Engineer: The target is an HTH marR-type domain-containing protein from Actinomycetes.

Target sequence: MPTVSDLLCFDLYTTSRAVTGFYRPILDKAGITYPQFLVMLLLWERDSRPIRELVHELDLEYSTLSPLIKRLEKSGLLVRVTHPDDERSVLVQLTDKGRDLQWIGGEMTSKLGEALGMTNDEIAVLRKALHRVKHGAER

Starting minibinder: RPLTFDERYEELRRILVAAYRAREGEGESDSPITHALSKEFRAERGVADSEETSYAEFLEFLERKVREAAQ

Here is the predicted structure of the unmutated complex.
């Protein structure tokens, strides 16, 4: 009889909670949620992105992502560039306020790296394994 | 068939990024280039753009920037 500690799904569950909980204090200071942070991270890498690209990159449904974008816009962190005849054609751009929050990305990367103590090679191996697990579970 | 707004944007973006890098040298990311373009567009139109025409206006802005870069 396997124990809970022998289950891969339990390891994934507790690890995800630990990592997201680790980031919560930093994100609370910035006034954004973790999914909102992921949107901002993509825009900090390359501004002016179609929402369809964000849907694909984040592996989220449009119905989940669209309200997140609207909230970020209401907070003054980004703007939506739209067309009245095609509401699905939306380009997302950072405001100066949204770009000024870029320090969060560096701080979160630095703090997690310090806490993990893992080499780049170890992280690469872990990422590859996680991608395989996710792909298999979504089939 | 005509390009979608997103397809036209991606085409123009790639041209402008390439032109910038040819003139200014290679960078590690497109972020400064694409941010500068969006910031310039917003400055020309003001803080709040009309949503009925904004994507079309942005594409026209980028087309103008492509022509300027070719000179």
């Amino acid at each position: 009889m396997p124990t809970v500690s022998d289950l891969l799904c339990f390891d994934l569950y507790t690890t995800s909670r630990a990592v997201t909980g680790f980031y919560r204090p930093i994100l609370d200071k910035a006034g954004i949620t973790y999914p909102q942070f992921l949107v901002m991270l993509l825009l900090w890498e390359r501004d002016s992105r179609p929402i369809r690209e964000l849907v694909h990159e984040l592996d989220l449904e449009y119905s989940t992502l669209s309200p997140l974008i609207k909230r970020l816009e209401k907070s003054g962190l980004l703007v939506r560039v739209t067309h009245p005849d095609d509401e699905r054609s939306v380009l997302v751009q950072l405001t100066d306020k949204g770009r000024d929050l870029q320090w969060i990305g560096g701080e979160m990367t630095s703090k997690l790296g310090e806490a993990l103590g893992m080499t780049n090679d170890e992280i690469a191996v872990l990422r590859k394994a996680l991608h395989r697990v996710k792909h298999g579970a979504e089939r | 068939r005509p390009l979608t707004f997103d397809e036209r944007y991606e085409e123009l973006r790639r041209i402008l990024v390439a032109a910038y890098r040819a003139r200014e040298g290679e960078g590690e990311s497109d972020s400064p280039i694409t941010h500068a373009l969006s910031k310039e567009f917003r400055a020309e139109r003001g803080v709040a753009d009309s949503e009925e025409t904004s994507y079309a206006e942005f594409l026209e802005f980028l087309e103008r920037k492509v022509r300027e870069a070719a000179q």

Analyst: All structures and changes in binding discussed here are computed predictions, not measurements.

Engineer: What does Y9W/R13K/R42K do to the starting binder?

Analyst: It is predicted to weaken binding greatly, leaving no reliable pose, so the starting design remains the parent. In binder helix 1, Y9 hydrogen-bonds to the backbone of target S48 and rests against target P50 and L91, while binder R13 lies against target R46. Binder R42, in helix 2, makes little contact. Tryptophan may fit the tyrosine's site poorly, though the edits cannot be separated.

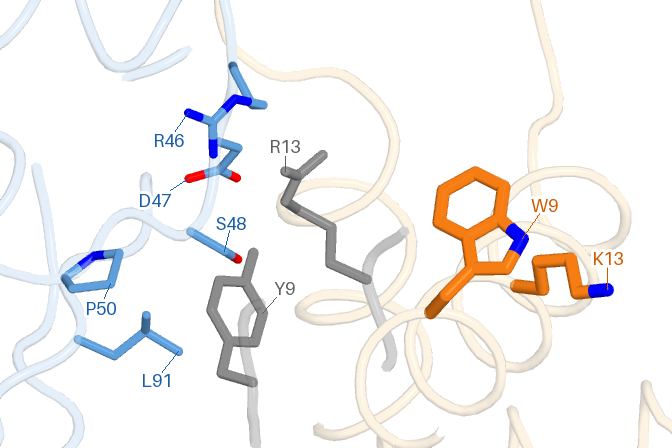
Y9W/R13K overlaid on the parent's pose near target R46, S48, P50 and L91, with old side chains gray, new ones orange and target residues blue. Only one of the repeated predictions is pictured each time, with dashes for its possible hydrogen bonds; the text follows the consensus of the predictions, so the two can differ.

Engineer: What about S50N/A56K?

Analyst: Binding is predicted to strengthen greatly, and this becomes the parent. Binder N50, in a loop, only grazes target V79 and T95, and position 56 in helix 3 still just brushes target H83. The benefit may be indirect: binder S38 and R42 gain hydrogen bonds to target Q93, and binder E52 gains a salt bridge with target R80.

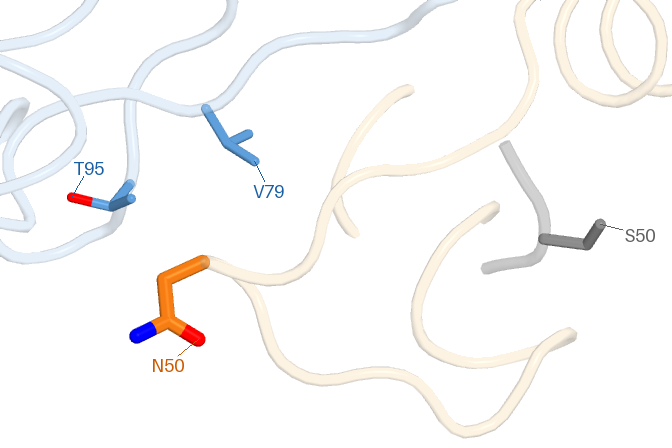
S50N near target V79 and T95, with the old binder overlaid on the new pose.

Engineer: And F5M/H35N?

Analyst: That pair is predicted to be very harmful, with no dependable complex. The parent's F5 sits against target H83 and S89, while its H35, in helix 2, hydrogen-bonds to target D47 and contacts target L94 and R99. Both edits remove a flat ring, so lost packing is a plausible cause.

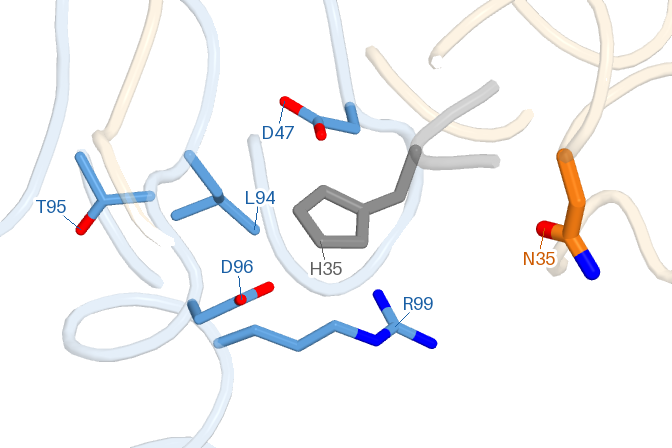
H35N overlaid on the parent's pose near target D47, L94 and R99.

Engineer: How does D6F/S31K/S54R fare?

Analyst: It is predicted to weaken binding sharply, and the binder's placement becomes uncertain. Phenylalanine cannot keep binder D6's salt bridge with target R52. Binder S31, in helix 2, hydrogen-bonds to the target backbone at L43 and W44, where a long lysine may not fit. The binder's loop residue S54 has only marginal contact to lose.

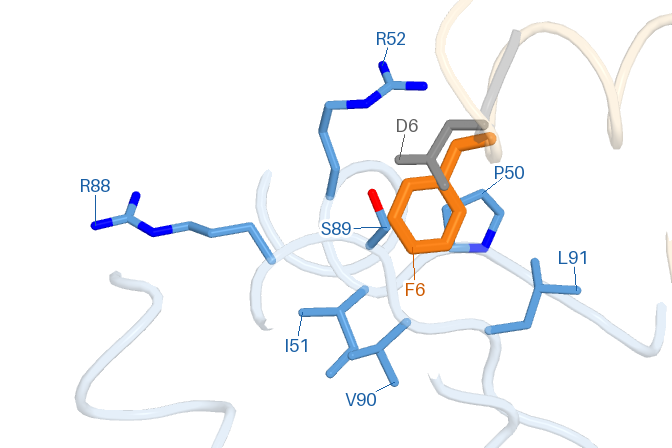
D6F overlaid on the parent's pose near target P50, R52 and S89.

Engineer: What happens with R42V/E51P?

Analyst: The edits are predicted to be very harmful, and no convincing pose emerges. Valine cannot replace the hydrogen bond from binder R42 to target Q93. Binder E51 hardly meets the target, but proline could restrict the shape of its loop. Either might be responsible.

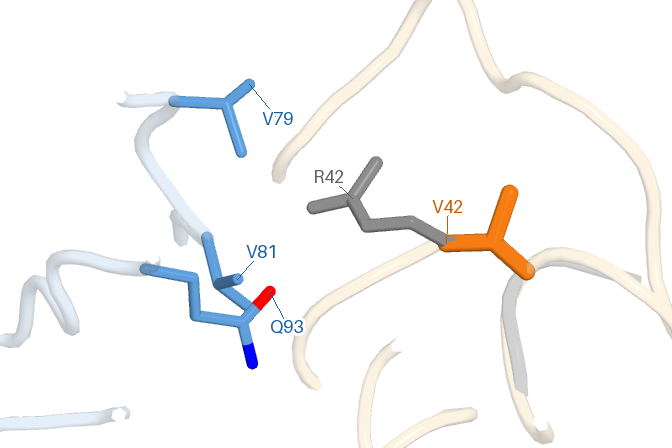
R42V overlaid on the parent's pose near target V79, V81 and Q93.

Engineer: And Y9N/N50S/K56A?

Analyst: This is predicted to weaken binding greatly. It undoes the adopted edits, so it amounts to the starting design with Y9N alone. The start has a defined pose and this variant lacks one, which suggests that asparagine is too small to replace the tyrosine against target S48, P50 and L91.

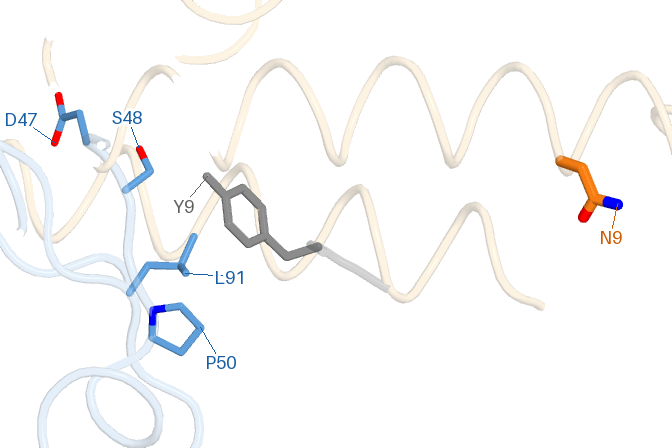
Y9N overlaid on the parent's pose near target S48, P50 and L91.

Engineer: What does F5P/D30E give?

Analyst: It is predicted to be very harmful, with no settled binding mode. Proline removes the aromatic ring beside target H83 and S89 and may disturb helix 1. Binder D30, in helix 2, lies against target R46 and shares a backbone hydrogen bond with target E45. Glutamate keeps the charge, but its length might upset that fit.

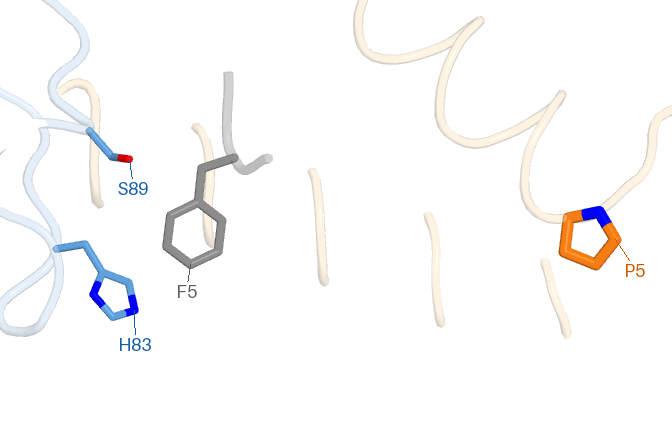
F5P overlaid on the parent's pose near target H83 and S89.

Engineer: How about I15A/E52S/T53I?

Analyst: This is predicted to strengthen binding, and all three edits pass into the parent. In the binder's loop, E52S gives up a salt bridge with target R80 and contact with target T82, but bonds to that arginine's backbone and removes a negative charge near target E73. T53I trades a backbone hydrogen bond with target T82 for nonpolar contact with target V81. Elsewhere, binder F5's backbone gains hydrogen bonds to target D86 and S89. Position 15, in helix 1, has no lasting contact either way, so the loop edits seem the likelier cause.

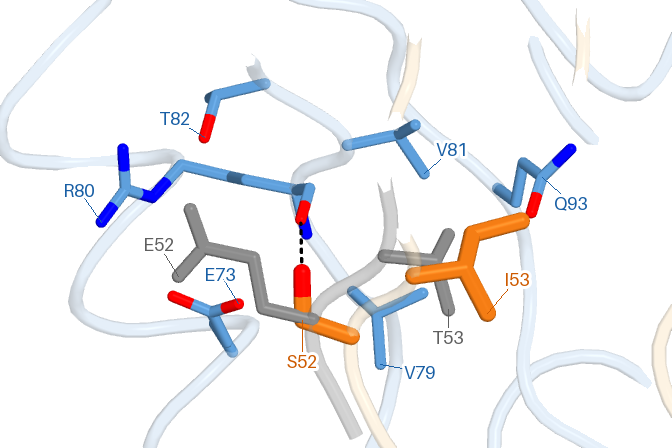
E52S/T53I with target E73, R80, V81 and T82.

Engineer: What is the effect of R13Q/S29H/S54F?

Analyst: Binding is predicted to weaken substantially. Binder Q13 nearly loses touch with target R46. In the binder's loops, H29 settles against target E45, while F54 stays peripheral. Some hydrogen bonds appear elsewhere, but binder F5 loses its bond to target S89, and helix 3 loses packing against target T82 and H83. Those losses may outweigh the gains.

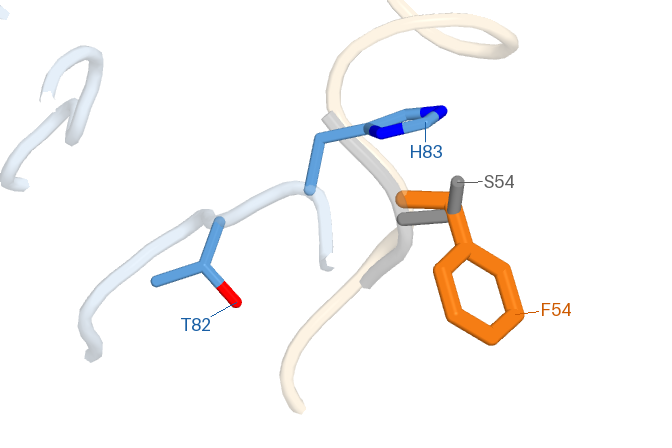
S54F with target T82 and H83.

Engineer: And D6W/Y9N/Y55L?

Analyst: The combination is predicted to be very harmful, leaving no trustworthy pose. Binder Y55, in helix 3, spreads across target V81, T82, S89, V90 and L91, a surface leucine probably cannot cover. The binder also loses the Y9 ring and gains a bulky tryptophan where its D6 meets target P50 and S89.

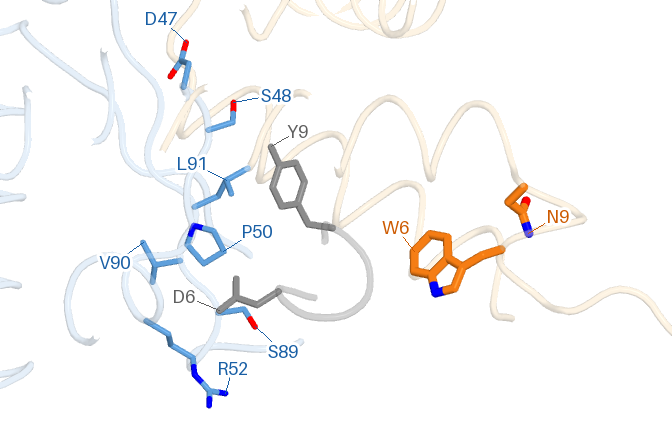
D6W/Y9N overlaid on the parent's pose near target S48, P50, S89 and L91.

Engineer: What comes of H35Q/D49N?

Analyst: It is predicted to weaken binding greatly, and the complex becomes uncertain. The parent's H35 hydrogen-bonds to target D47 and R99, a geometry glutamine may not reproduce. Its loop residue D49 bonds to the backbone of target D96 despite their like charges. Asparagine would remove that repulsion, but any such relief does not rescue the pair.

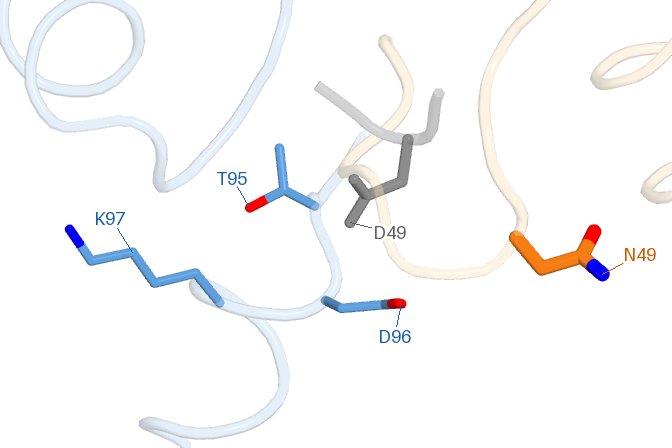
D49N overlaid on the parent's pose near target T95, D96 and K97.

Engineer: What about D49E/E51M/I53V?

Analyst: These loop edits are predicted to be very harmful. Binder E49 keeps the bond to target D96 but no longer rests on target T95, and binder M51 only skims target V79. Binder V53 still meets target V81 and adds a backbone bond with target T82. Such modest shifts explain little, although binder F5 and D6 also lose their backbone bonds to the target's D86–S89 loop.

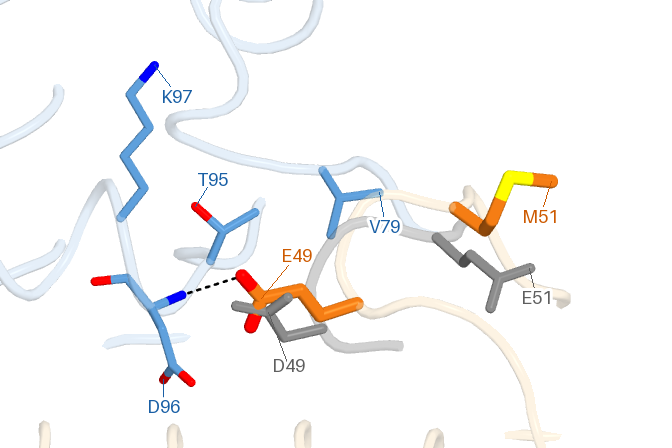
D49E/E51M with target V79, T95 and D96.

Engineer: How does D6E/R13H turn out?

Analyst: Binding is predicted to weaken sharply. Binder H13 stays against target R46, and salt bridges form from binder E6 to target R52 and from binder E10 to target R46. However, position 6 loses contact with target S89, and binder F5 loses its backbone bonds to that same loop. Close fit there may matter more than added charge pairs.

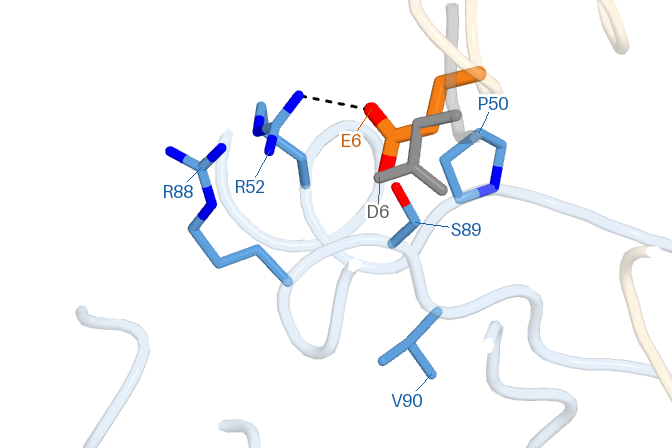
D6E with target P50, R52 and S89.

Engineer: And Y9F/R13E?

Analyst: That is predicted to be very harmful. Binder E13 turns a like-charge contact with target R46 into a salt bridge. Binder F9 keeps the ring's packing but lacks the hydroxyl that bonds to target S48's backbone. That loss may contribute, as may the disappearance of the backbone bonds from binder F5 and D6.

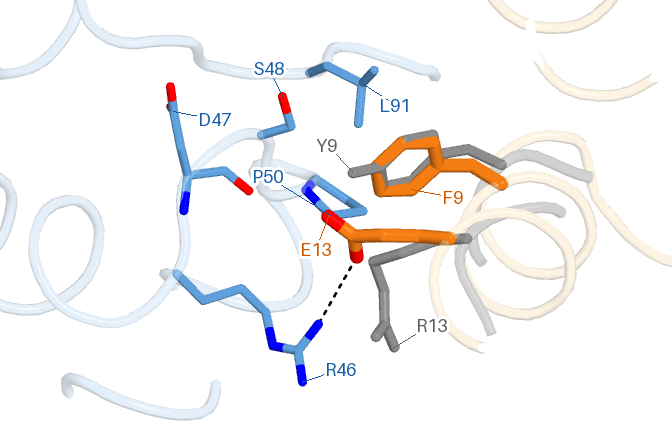
Y9F/R13E with target R46, S48, P50 and L91.

Engineer: What does R13Q/I53Q do?

Analyst: It is predicted to weaken binding greatly. Binder Q13 again makes scant contact with target R46. Binder Q53 gains a backbone bond with target T82 but gives up packing against target V81, and binder F5 loses its bond to target S89. Polar gains apparently do not make up for these losses.

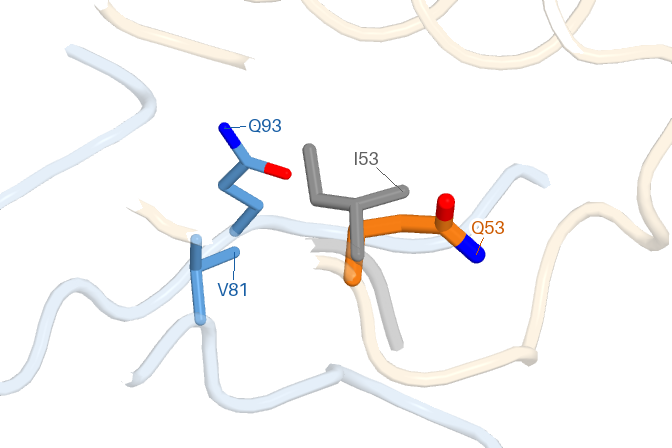
I53Q with target V81 and Q93.

Engineer: How about T4V/S38N/K39I?

Analyst: The set is predicted to be very harmful, with no reliable placement. In helix 2, binder S38 hydrogen-bonds to target Q93, and binder K39 forms a salt bridge with target D96. Isoleucine cannot keep that bridge, and asparagine may crowd the serine's site. Binder T4, just before helix 1, only brushes the target.

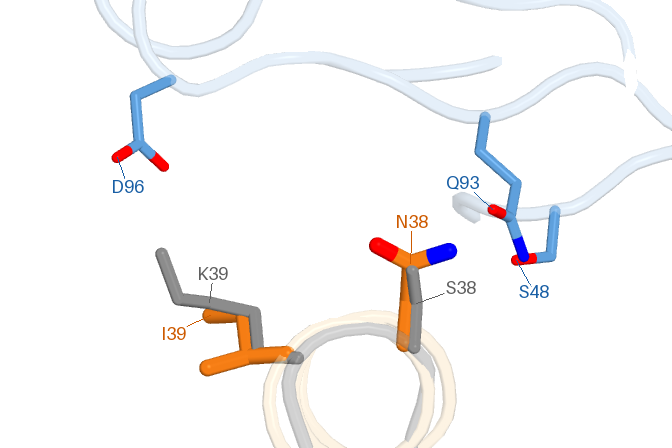
S38N/K39I overlaid on the parent's pose near target Q93 and D96.

Engineer: And F5Q/Y9S/S54T?

Analyst: Binding is predicted to weaken greatly, with no clear pose. The binder loses the F5 ring against target H83 and D86, and the Y9 ring against target P50 and L91. That probably matters more than the edit at its peripheral S54.

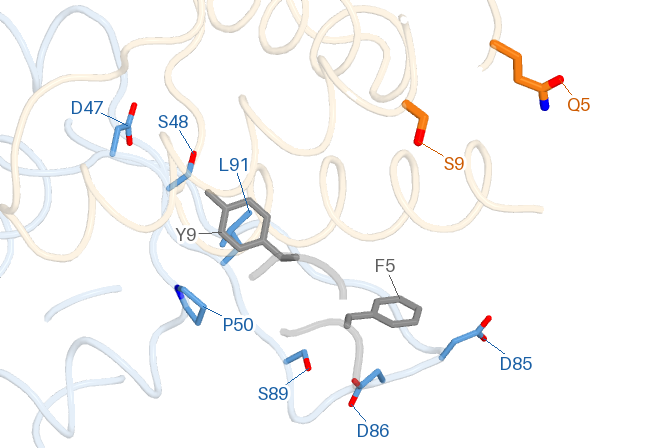
F5Q/Y9S overlaid on the parent's pose near target S48, P50, D86 and L91.

Engineer: Which design comes out best overall?

Analyst: The one carrying I15A/S50N/E52S/T53I/A56K. It is predicted to bind much more strongly than the start, with a confidently modelled interface in which binder K56 also forms a salt bridge with target D85.

Final sequence: RPLTFDERYEELRRALVAAYRAREGEGESDSPITHALSKEFRAERGVADNESISYKEFLEFLERKVREAAQ

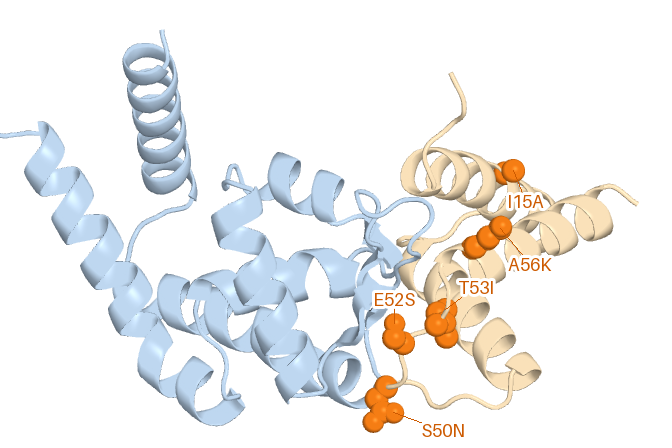
The whole final complex, with the target pale blue, the binder pale orange and side chains that differ from the start as orange spheres.

Engineer: What does this target want from a binder?

Analyst: Because the edits come in groups, preferences at single positions are inferences. The predictions favor aromatic binder residues on the target's strands and adjoining loop: F5 at target H83, Y9 at target S48, P50 and L91, and Y55 across target V81 and L91. They also favor a short D6 and backbone hydrogen bonds from the start of helix 1 to target D86 and S89. Every weaker variant that retains a pose loses the bond from binder F5 to target S89.

Along binder helix 2, they favor polar side chains: a small S31 at the target backbone, H35 between target D47 and R99, S38 and R42 at target Q93, and K39 at target D96. In the following binder loop, they favor keeping D49, with a small polar S52 at target R80 and a nonpolar I53 on target V81. Binder N50 and K56 are favored as a pair.

The predictions argue against removing the aromatic rings, adding bulk at binder positions 6 and 31, or replacing binder R13 or D49 merely because a like charge is nearby. A new salt bridge can accompany much weaker predicted binding when the surrounding fit is lost.